Interviewer: The target is a DUF2470 domain-containing protein from Microbacterium: MTLHFEADVVHAVLAHLNDDHAEASRAIVHAFADATASDVSMVGLDGDGGDWEYTDAAGDVVHTRIPWPHEVTERDEVRDTFDALHARARERLGGRPHSR

The starting antibody Fv, numbered sequentially along each chain, is: VH: EVQLVQSGAEVKKPGSSVKVSCKASGGTFSLSSISWVRQAPGQGLEWMGGILVFFRQTNYAQKFQGRVTITADESTSTAYMELSSLRSEDTAVYYCARRPLDLKNQPPSWGQGTLVTVSS VL: NFMLTQPHSVSESPGKTVTISCTRSSGSIGGSSVYWYQQRPGSAPTTVIYRNNQRPSGVPDRFSGSIDSSSNSASLTISGLKTEDEADYYCQSYDSSVDSVVFGGGTKLTVL

Modelled complex:
Amino acid sequence: MTLHFEADVVHAVLAHLNDDHAEASRAIVHAFADATASDVSMVGLDGDGGDWEYTDAAGDVVHTRIPWPHEVTERDEVRDTFDALHARARERLGGRPHSR
Amino acid sequence: EVQLVQSGAEVKKPGSSVKVSCKASGGTFSLSSISWVRQAPGQGLEWMGGILVFFRQTNYAQKFQGRVTITADESTSTAYMELSSLRSEDTAVYYCARRPLDLKNQPPSWGQGTLVTVSS
Amino acid sequence: NFMLTQPHSVSESPGKTVTISCTRSSGSIGGSSVYWYQQRPGSAPTTVIYRNNQRPSGVPDRFSGSIDSSSNSASLTISGLKTEDEADYYCQSYDSSVDSVVFGGGTKLTVL
């Protein structure tokens, strides 16, 4: 049974992750959905995964869902699980650095 | 729409501590990123640390690690910043600033500032 | 860890336009939202731009914000300058690698 968060919880998490961690969302979508994606934003989450939107190479808006590495059972776990998914994304991309 | 009211000015001796409060009214306090920012006379804004209330996550600027403690009390909608081992160079106006963590697209708010003077 | 660099001061005559730059030293300027604050002498800062280009209610539309990925910078543009615009201006962003807020050094705007 998937844990669902209350709307104000989801909104707070999305606001923080989109405002302050946009580069992580781009890496996640590039690694697990579409390496050509632009305009990436997170649009939802629950205990099993996150939901992103992006613009593909053809210019179409695409919705994608990417599962968490580990199920989330309470709000305190969301940030650590997001960070774990981001770490997996970076590993899958070969650890290729951003423009350091 | 969100108002931040800080505690009053303080005069402190070197080696002591100060605890400044920041009470929020309006908005949803748990959906807040609260920063503490100081400004020494004639200087720019210097971030000391902050708290993401929903996540119960605190982060501190490296310069203040070990001397600053930031807390929040959701029942009173109040954030606190405590700075220990005060020195004269800690004389500054201390601000709290709130950034909403929601999709209402609201701007950050600033408290009025709290002057802390450290002198012997 | 990155820094935000602003010019120390800018000046311009009433009615003219200024642009204040905010250049990010490493990583993409688009990696986090950029905020702009105005601070008049003796006063607390106030928000004039948030989330890159949004104006709070009560801020005149002659204030605008923009992002330029090619120069890795944000800009605050103030058109139709008025003497009351004379203030210090700070940009701010967020360093997600250490979960810390980063302020620019501030720009003193003089209106002559």
């Amino acid at each position: 049974m998937t844990l669902h968060f209350e709307a104000d919880v989801v909104h707070a998490v999305l606001a923080h992750l989109n405002d302050d961690h946009a580069e992580a969302s781009r890496a996640i979508v590039h690694a697990f959905a579409d390496a050509t994606a632009s305009d990436v934003s997170m649009v939802g989450l629950d205990g099993d995964g996150g939901d992103w939107e992006y613009t593909d190479a053809a210019g179409d808006v695409v919705h994608t869902r990417i599962p968490w590495p580990h199920e989330v059972t309470e709000r305190d776990e969301v940030r650590d699980t997001f960070d774990a998914l981001h770490a997996r994304a970076r590993e899958r991309l070969g650890g290729r650095p951003h423009s350091r | 729409e969100v108002q931040l009211v800080q505690s009053g000015a303080e005069v402190k001796k070197p080696g002591s501590s100060v605890k400044v409060s920041c009470k929020a009214s309006g908005g949803t306090f748990s959906l807040s990123s609260i920063s503490w920012v100081r400004q020494a006379p004639g200087q720019g804004l210097e971030w000391m640390g902050g708290i993401l209330v929903f996540f119960r996550q605190t982060n501190y600027a490296q310069k203040f690690q070990g001397r600053v403690t930031i807390t929040a009390d959701e029942s009173t909608s109040t954030a606190y910043m405590e700075l220990s081992s005060l020195r004269s160079e800690d004389t500054a106006v201390y601000y709290c600033a709130r950034r909403p963590l929601d999709l209402k697209n609201q701007p950050p708010s600033w408290g009025q500032g709290t002057l802390v003077t450290v002198s012997s | 860890n990155f820094m935000l660099t602003q010019p120390h001061s800018v000046s311009e005559s009433p009615g003219k336009t200024v642009t204040i730059s905010c250049t990010r030293s490493s990583g993409s300027i688009g990696g986090s939202s950029v905020y702009w604050y105005q601070q008049r002498p003796g006063s607390a800062p106030t928000t004039v731009i948030y989330r890159n280009n949004q104006r709070p209610s009560g801020v005149p539309d002659r204030f605008s914000g923009s992002i330029d990925s090619s120069s890795n910078s944000a800009s605050l543009t103030i058109s139709g300058l008025k003497t009351e615009d004379e203030a210090d201006y700070y940009c701010q962003s967020y360093d997600s690698s250490v979960d810390s807020v980063v302020f620019g050094g501030g720009t003193k705007l003089t209106v002559l």

Designer: All the structures and binding outcomes here are computed predictions, not measurements.

Interviewer: With H: and L: marking the antibody's heavy and light chains, and target residues unprefixed, how does H:D102→Y in CDR-H3 fare together with L:G31→S in CDR-L1?

Designer: The pair is predicted to be deleterious. H:D102 only grazes H11 and A15, and L:G31 has no stable contact. The new design cannot be placed reliably on the target, so the contacts offer no explanation, and neither substitution can be singled out.

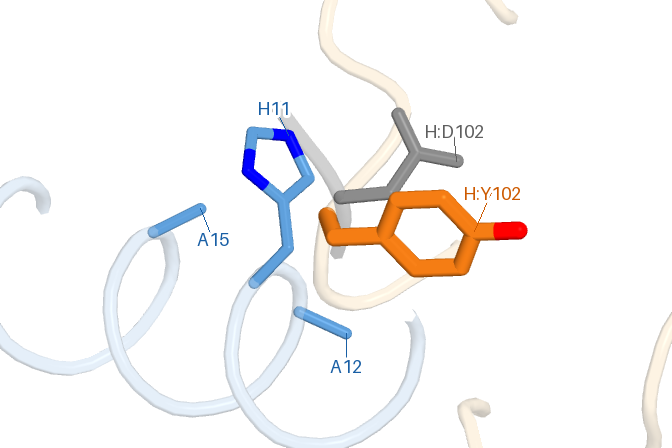
H:D102→Y, with the old side chain in gray, the new one in orange, and target residues H11, A12 and A15 in blue. Each close-up shows one of several predicted models, with close polar atoms joined by dashes; only those that persist from model to model count as bonds in the text.

Interviewer: What about L:D99→P, in CDR-L3?

Designer: It is predicted to be deleterious. The aspartate hydrogen-bonds to H21 and forms a salt bridge with R79. The proline design's pose is uncertain, but its side chain could make neither interaction, which may account for the loss.

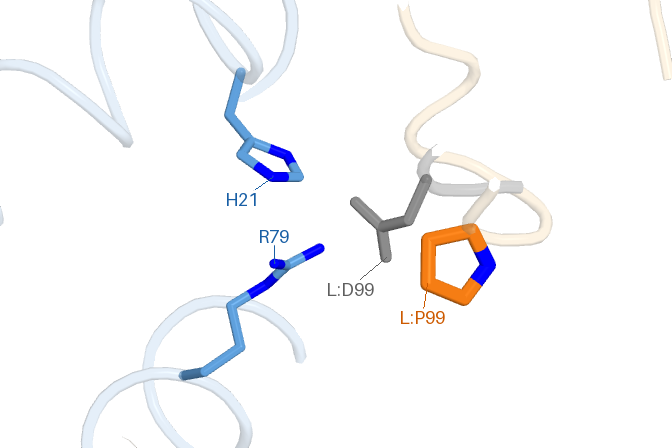
L:D99→P with target residues H21 and R79.

Interviewer: And L:S33→A, in CDR-L1?

Designer: That is predicted to be beneficial, and it joins the parent sequence, the best so far, on which the next design is built. Serine hydrogen-bonds to D19, whereas alanine rests against D19 and makes a backbone-to-backbone hydrogen bond with it. A close fit seems to matter more here than a hydroxyl.

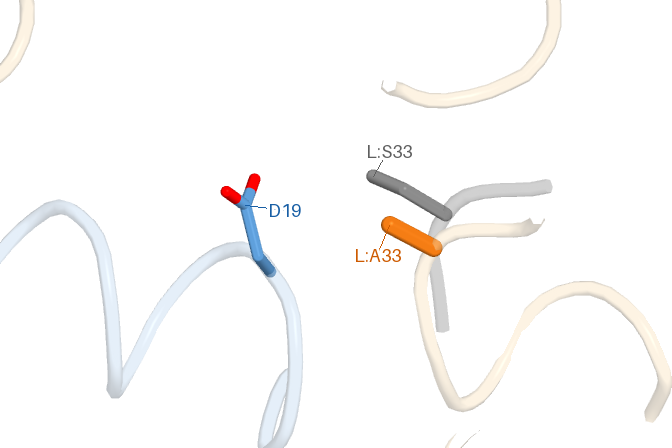
L:S33→A with target residue D19.

Interviewer: What happens with H:V53→L in CDR-H2 plus H:R99→Q in CDR-H3?

Designer: Together they are predicted to be beneficial, and both are carried forward. Neither residue at H:53 engages the target steadily, and the glutamine gives up the arginine's salt bridge with D20. Elsewhere, H:F54 trades packing against V9 and R75 for H16, H:F55 reaches L17, H:R56 settles against D76, and H:E74 loses a salt bridge with R75. A better-seated CDR-H2 may outweigh the lost charge pairs, but neither substitution can take the credit alone.

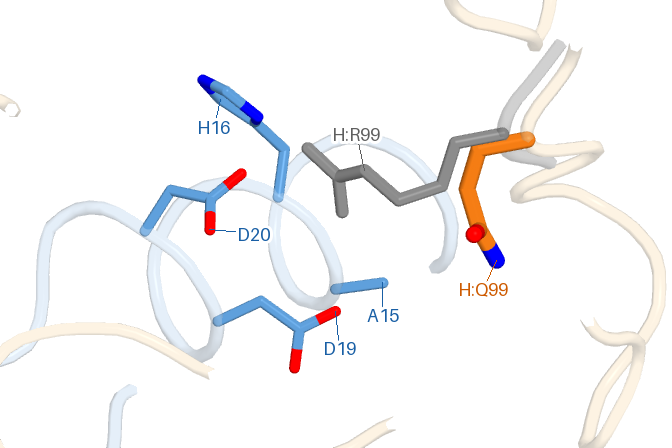
H:R99→Q with target residues A15, H16, D19 and D20.

Interviewer: How about H:L101→I in CDR-H3 with L:S96→I in CDR-L3?

Designer: The prediction is strongly deleterious. H:L101 lies against A12, A15 and H16, and isoleucine keeps only H16. At L:96, contact moves from H21 to D20. The whole pose shifts, with H:F54 leaving H16 for F5 and V9. Isoleucine branches close to the backbone and may fit poorly at either site, though the pair doesn't reveal which.

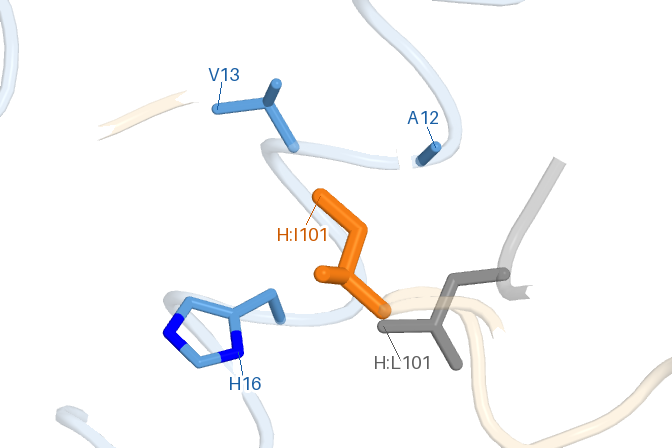
H:L101→I with target residues A12, V13 and H16, the old binder overlaid on the new pose.

Interviewer: What does L:G31→R do in CDR-L1?

Designer: It is predicted to be deleterious. Glycine sits at the fringe of D20, A22, E23 and R26, and arginine merely brushes E23, without a salt bridge. Positive charge may be unwelcome so near R26. Farther off, H:F54 loses H16 and H:F55 loses L17.

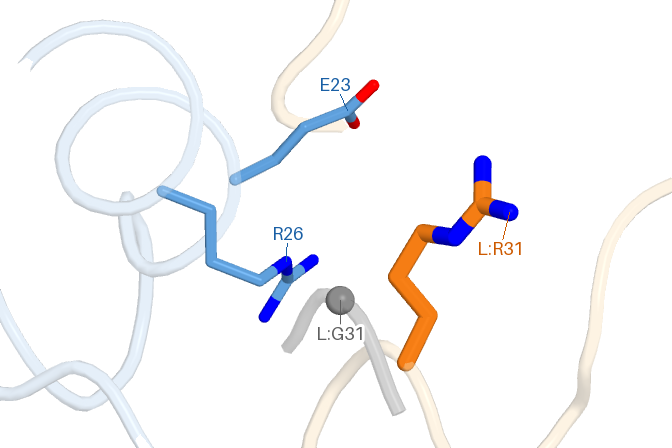
L:G31→R with target residues E23 and R26.

Interviewer: And H:F54→Y, in CDR-H2?

Designer: On this parent sequence, it is predicted to be deleterious. Phenylalanine packs against V13 and H16 and has a backbone hydrogen bond to R75. Tyrosine lies against A12 and H16 and hydrogen-bonds to the histidine. That new bond apparently doesn't repay the lost V13 and R75 contacts.

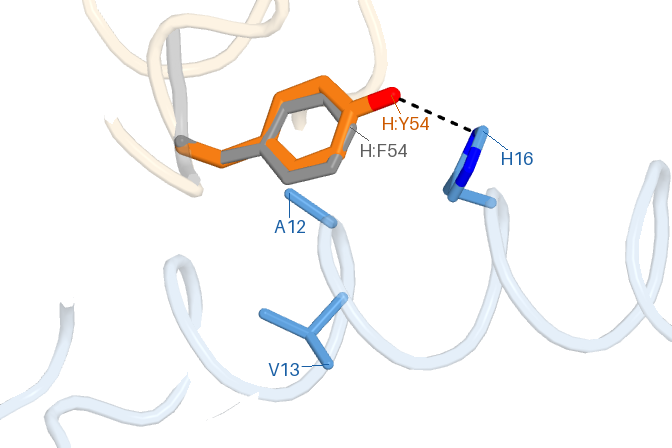
H:F54→Y with target residues A12, V13 and H16.

Interviewer: What does L:G31→D do in CDR-L1?

Designer: This substitution is predicted to be beneficial and enters the parent sequence. Where glycine made only glancing contacts, aspartate forms a salt bridge with R26. Since arginine at the same position fares worse than glycine, the gain probably comes from complementary charge rather than from simply adding a side chain.

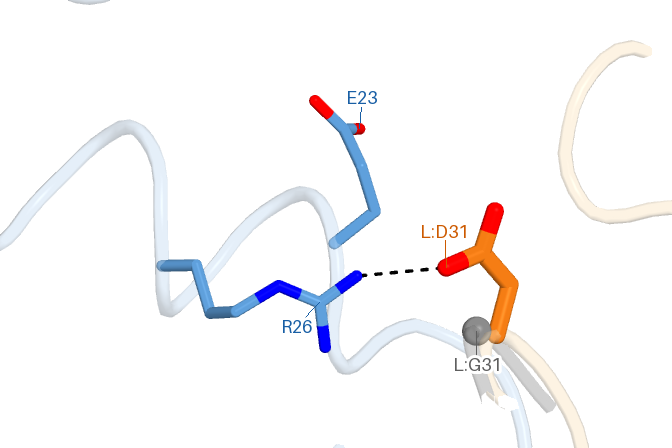
L:G31→D with target residues E23 and R26.

Interviewer: How does H:T28→Y fare, in CDR-H1?

Designer: It comes out as deleterious in the prediction. Threonine has no lasting contact with the target, and tyrosine only skims D8. The large ring gains little, but the contacts don't explain why it does harm.

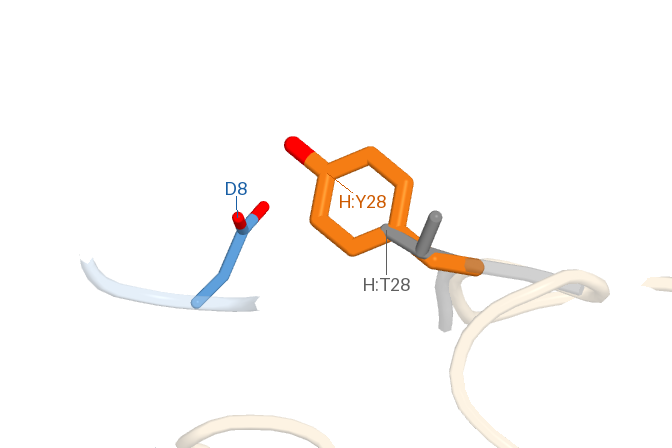
H:T28→Y with target residue D8.

Interviewer: Take H:L31→N in CDR-H1 together with L:S32→E in CDR-L1.

Designer: That design is predicted to be strongly deleterious. H:L31 covers D8, V9 and A12, and the more polar asparagine loses V9. L:S32 hydrogen-bonds to the backbone of D20, while glutamate just presses against that residue, putting two acids together. L:A33 also loses its packing against D19. Either substitution could plausibly be responsible.

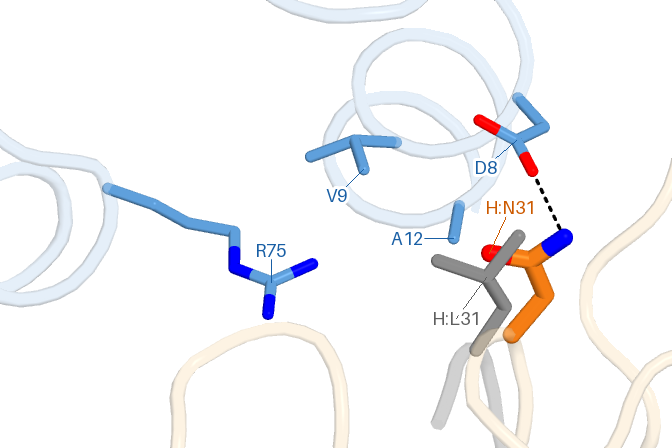
H:L31→N with target residues D8, V9, A12 and R75.

Interviewer: What about H:K104→P, in CDR-H3?

Designer: It is predicted to be neutral, so the parent sequence keeps its lysine. Neither residue holds a steady contact with the target, and the loop seems to tolerate proline's stiffer backbone here.

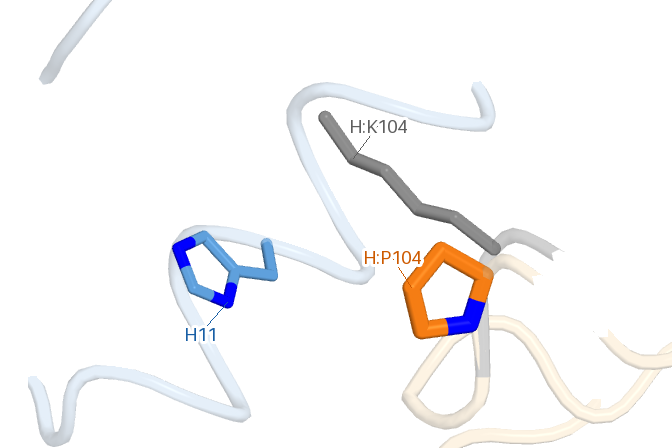
H:K104→P with target residue H11.

Interviewer: And L:D99→Y, in CDR-L3?

Designer: A strongly deleterious effect is predicted. The hydrogen bond to H21 and the salt bridge with R79 both go, leaving a ring that hardly reaches R79. The salt bridge between L:D31 and R26 disappears too. Together with the proline result, this suggests that the site needs a compact, negatively charged side chain.

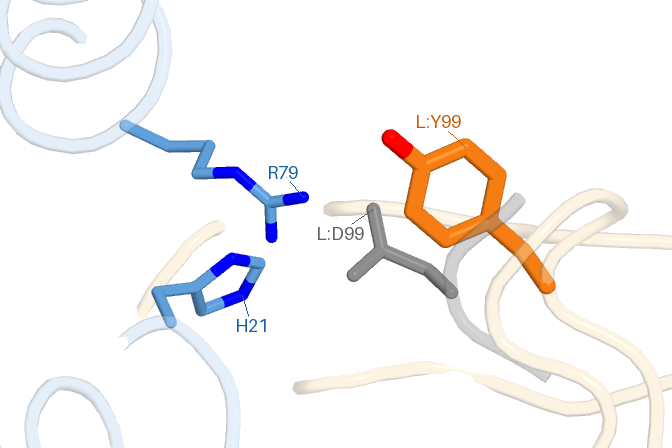
L:D99→Y with target residues H21 and R79.

Interviewer: How does H:F54→Y behave now that the parent sequence carries L:D31?

Designer: This time it is predicted to be neutral, and it isn't kept. Tyrosine again exchanges V13 and R75 for A12 and a hydrogen bond to H16. H:L101 also gains contact with H16, which might soften the cost. In neither background does tyrosine improve on phenylalanine.

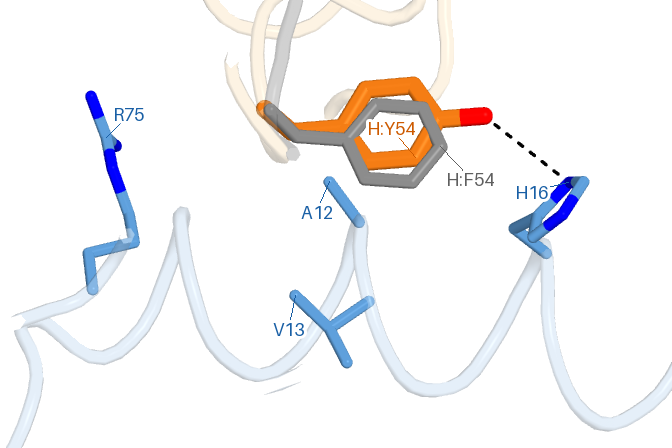
H:F54→Y with target residues A12, V13, H16 and R75.

Interviewer: And if H:F54→Y is combined with L:A33→S?

Designer: The combination is predicted to be strongly deleterious. Tyrosine now engages only H16. The restored serine keeps the backbone hydrogen bond with D19 but loses alanine's packing. Because tyrosine alone is neutral on this parent sequence, the drop points to the serine, perhaps in concert with the tyrosine. That agrees with the earlier gain from alanine.

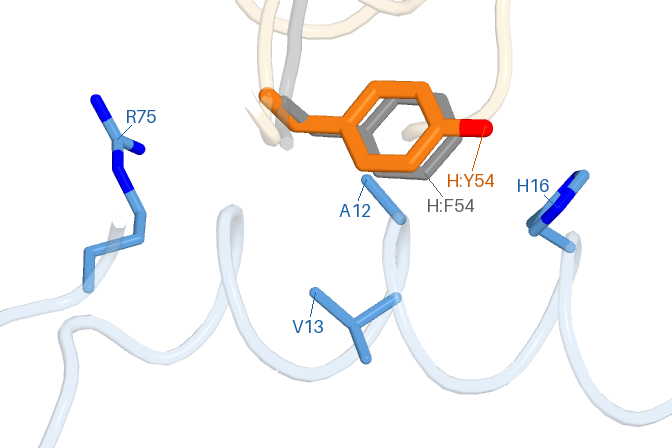
H:F54→Y with target residues A12, V13, H16 and R75.

Interviewer: What about its CDR-H2 neighbor, H:F55→Y?

Designer: That is predicted to be deleterious. Phenylalanine nestles among V13, H16, L17, V78 and R79. Tyrosine keeps most of this but loses L17, and L:Y94 comes away from H16. The pocket is largely nonpolar, so a hydroxyl with no hydrogen-bond partner is probably costly to bury there.

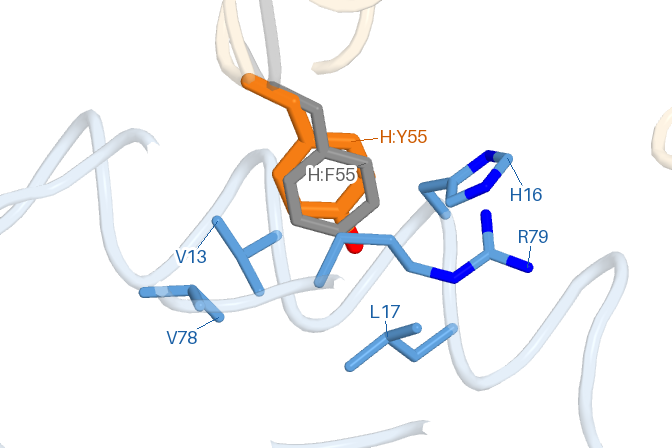
H:F55→Y with target residues V13, H16, L17, V78 and R79.

Interviewer: How does L:S32→R fare, in CDR-L1?

Designer: It is predicted to be strongly deleterious. Arginine lies against D20 and forms a salt bridge with it, but serine's hydrogen bond to the D20 backbone is gone. So are the pairing of L:D31 with R26 and the contact of H:F54 with H16. The long side chain seems to unsettle the interface by more than its salt bridge is worth. A need for a small residue would also fit the design containing glutamate here.

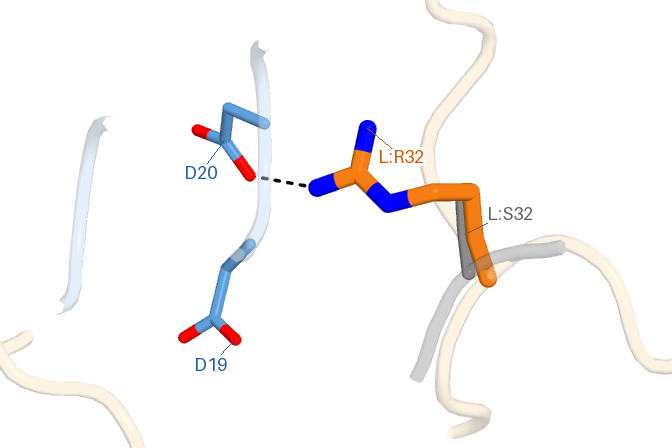
L:S32→R with target residues D19 and D20, the old binder overlaid on the new pose.

Interviewer: And H:L53→I, in CDR-H2?

Designer: The predicted effect is strongly deleterious. Leucine scarcely meets R75, while isoleucine makes a backbone hydrogen bond to it. However, H:F54 moves off H16 toward F5, V9 and R75, H:F55 loses L17, and L:Y94 loses H16. This resembles the arrangement with the original valine, which also branches next to the backbone. The position may therefore act by setting where the neighboring rings sit.

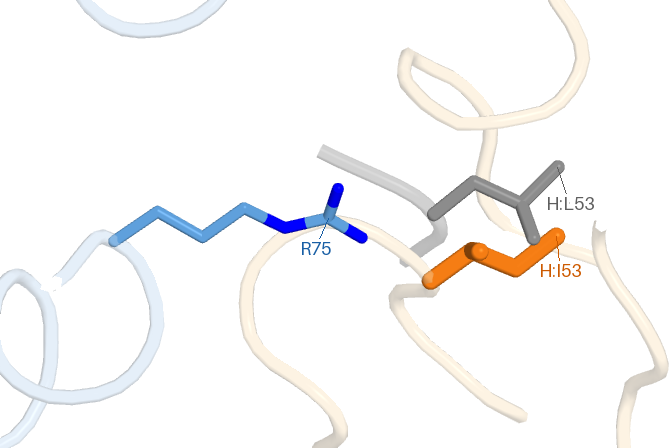
H:L53→I with target residue R75.

Interviewer: What does H:Q57→W do, in the same loop?

Designer: It is predicted to be deleterious. Glutamine hydrogen-bonds to R79, whereas tryptophan makes only marginal contact. H:F55 also loses L17, and L:D99 loses its hydrogen bond to H21. The indole has no oxygen to accept a bond from arginine, and its bulk may disturb its neighbors.

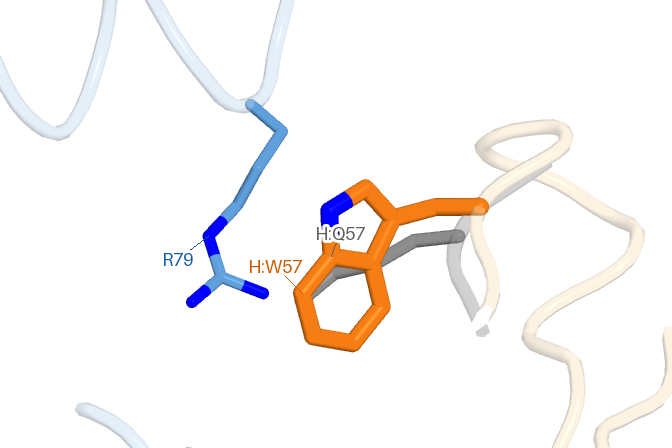
H:Q57→W with target residue R79.

Interviewer: Which design is best overall?

Designer: The one carrying H:V53→L, H:R99→Q, L:G31→D and L:S33→A. It is predicted to bind far better than the start, and its interface is modelled with confidence. Its sequence is: VH: EVQLVQSGAEVKKPGSSVKVSCKASGGTFSLSSISWVRQAPGQGLEWMGGILLFFRQTNYAQKFQGRVTITADESTSTAYMELSSLRSEDTAVYYCARQPLDLKNQPPSWGQGTLVTVSS VL: NFMLTQPHSVSESPGKTVTISCTRSSGSIGDSAVYWYQQRPGSAPTTVIYRNNQRPSGVPDRFSGSIDSSSNSASLTISGLKTEDEADYYCQSYDSSVDSVVFGGGTKLTVL

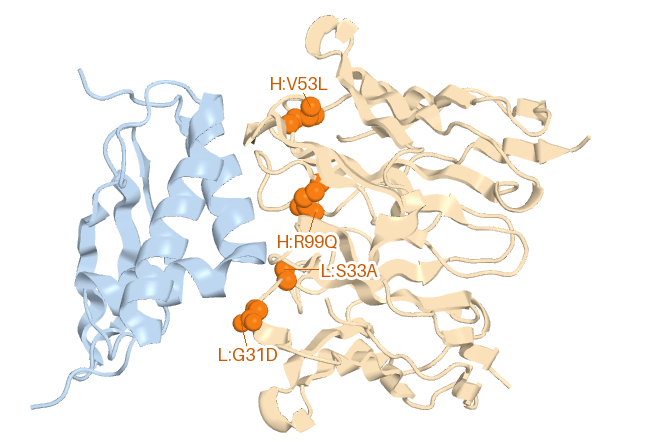
The whole final complex, with the target in pale blue, the binder in pale orange, and the side chains that differ from the start as orange spheres.

Interviewer: So what does this target want from a binder?

Designer: The predictions favor a nonpolar heavy-chain center laid against the target's helices. Phenylalanines at H:54 and H:55 cover V13 and H16, with H:F55 extending to L17, V78 and R79. Leucines surround them: H:L31 against D8, V9 and A12, H:L52 against H16, and H:L101 against A12. Leucine at H:53 seems to help indirectly.

Around that center, they favor matched charges and hydrogen bonds. L:D31 pairs with R26, L:D99 with R79 and H21, and H:Q57 with R79. L:R51 meets D19 and H:R56 meets D76, though neither is varied here. Close to D19 and D20, small residues do best, with serine at L:32 and alanine at L:33.

The predictions argue against adding hydroxyls to the central rings, particularly H:F55, and against isoleucine at H:53, tryptophan at H:57, arginine at L:31, long side chains at L:32 or losing the acid at L:99. They also suggest that a new salt bridge or hydrogen bond is no bargain if it displaces the packing around H16 and L17.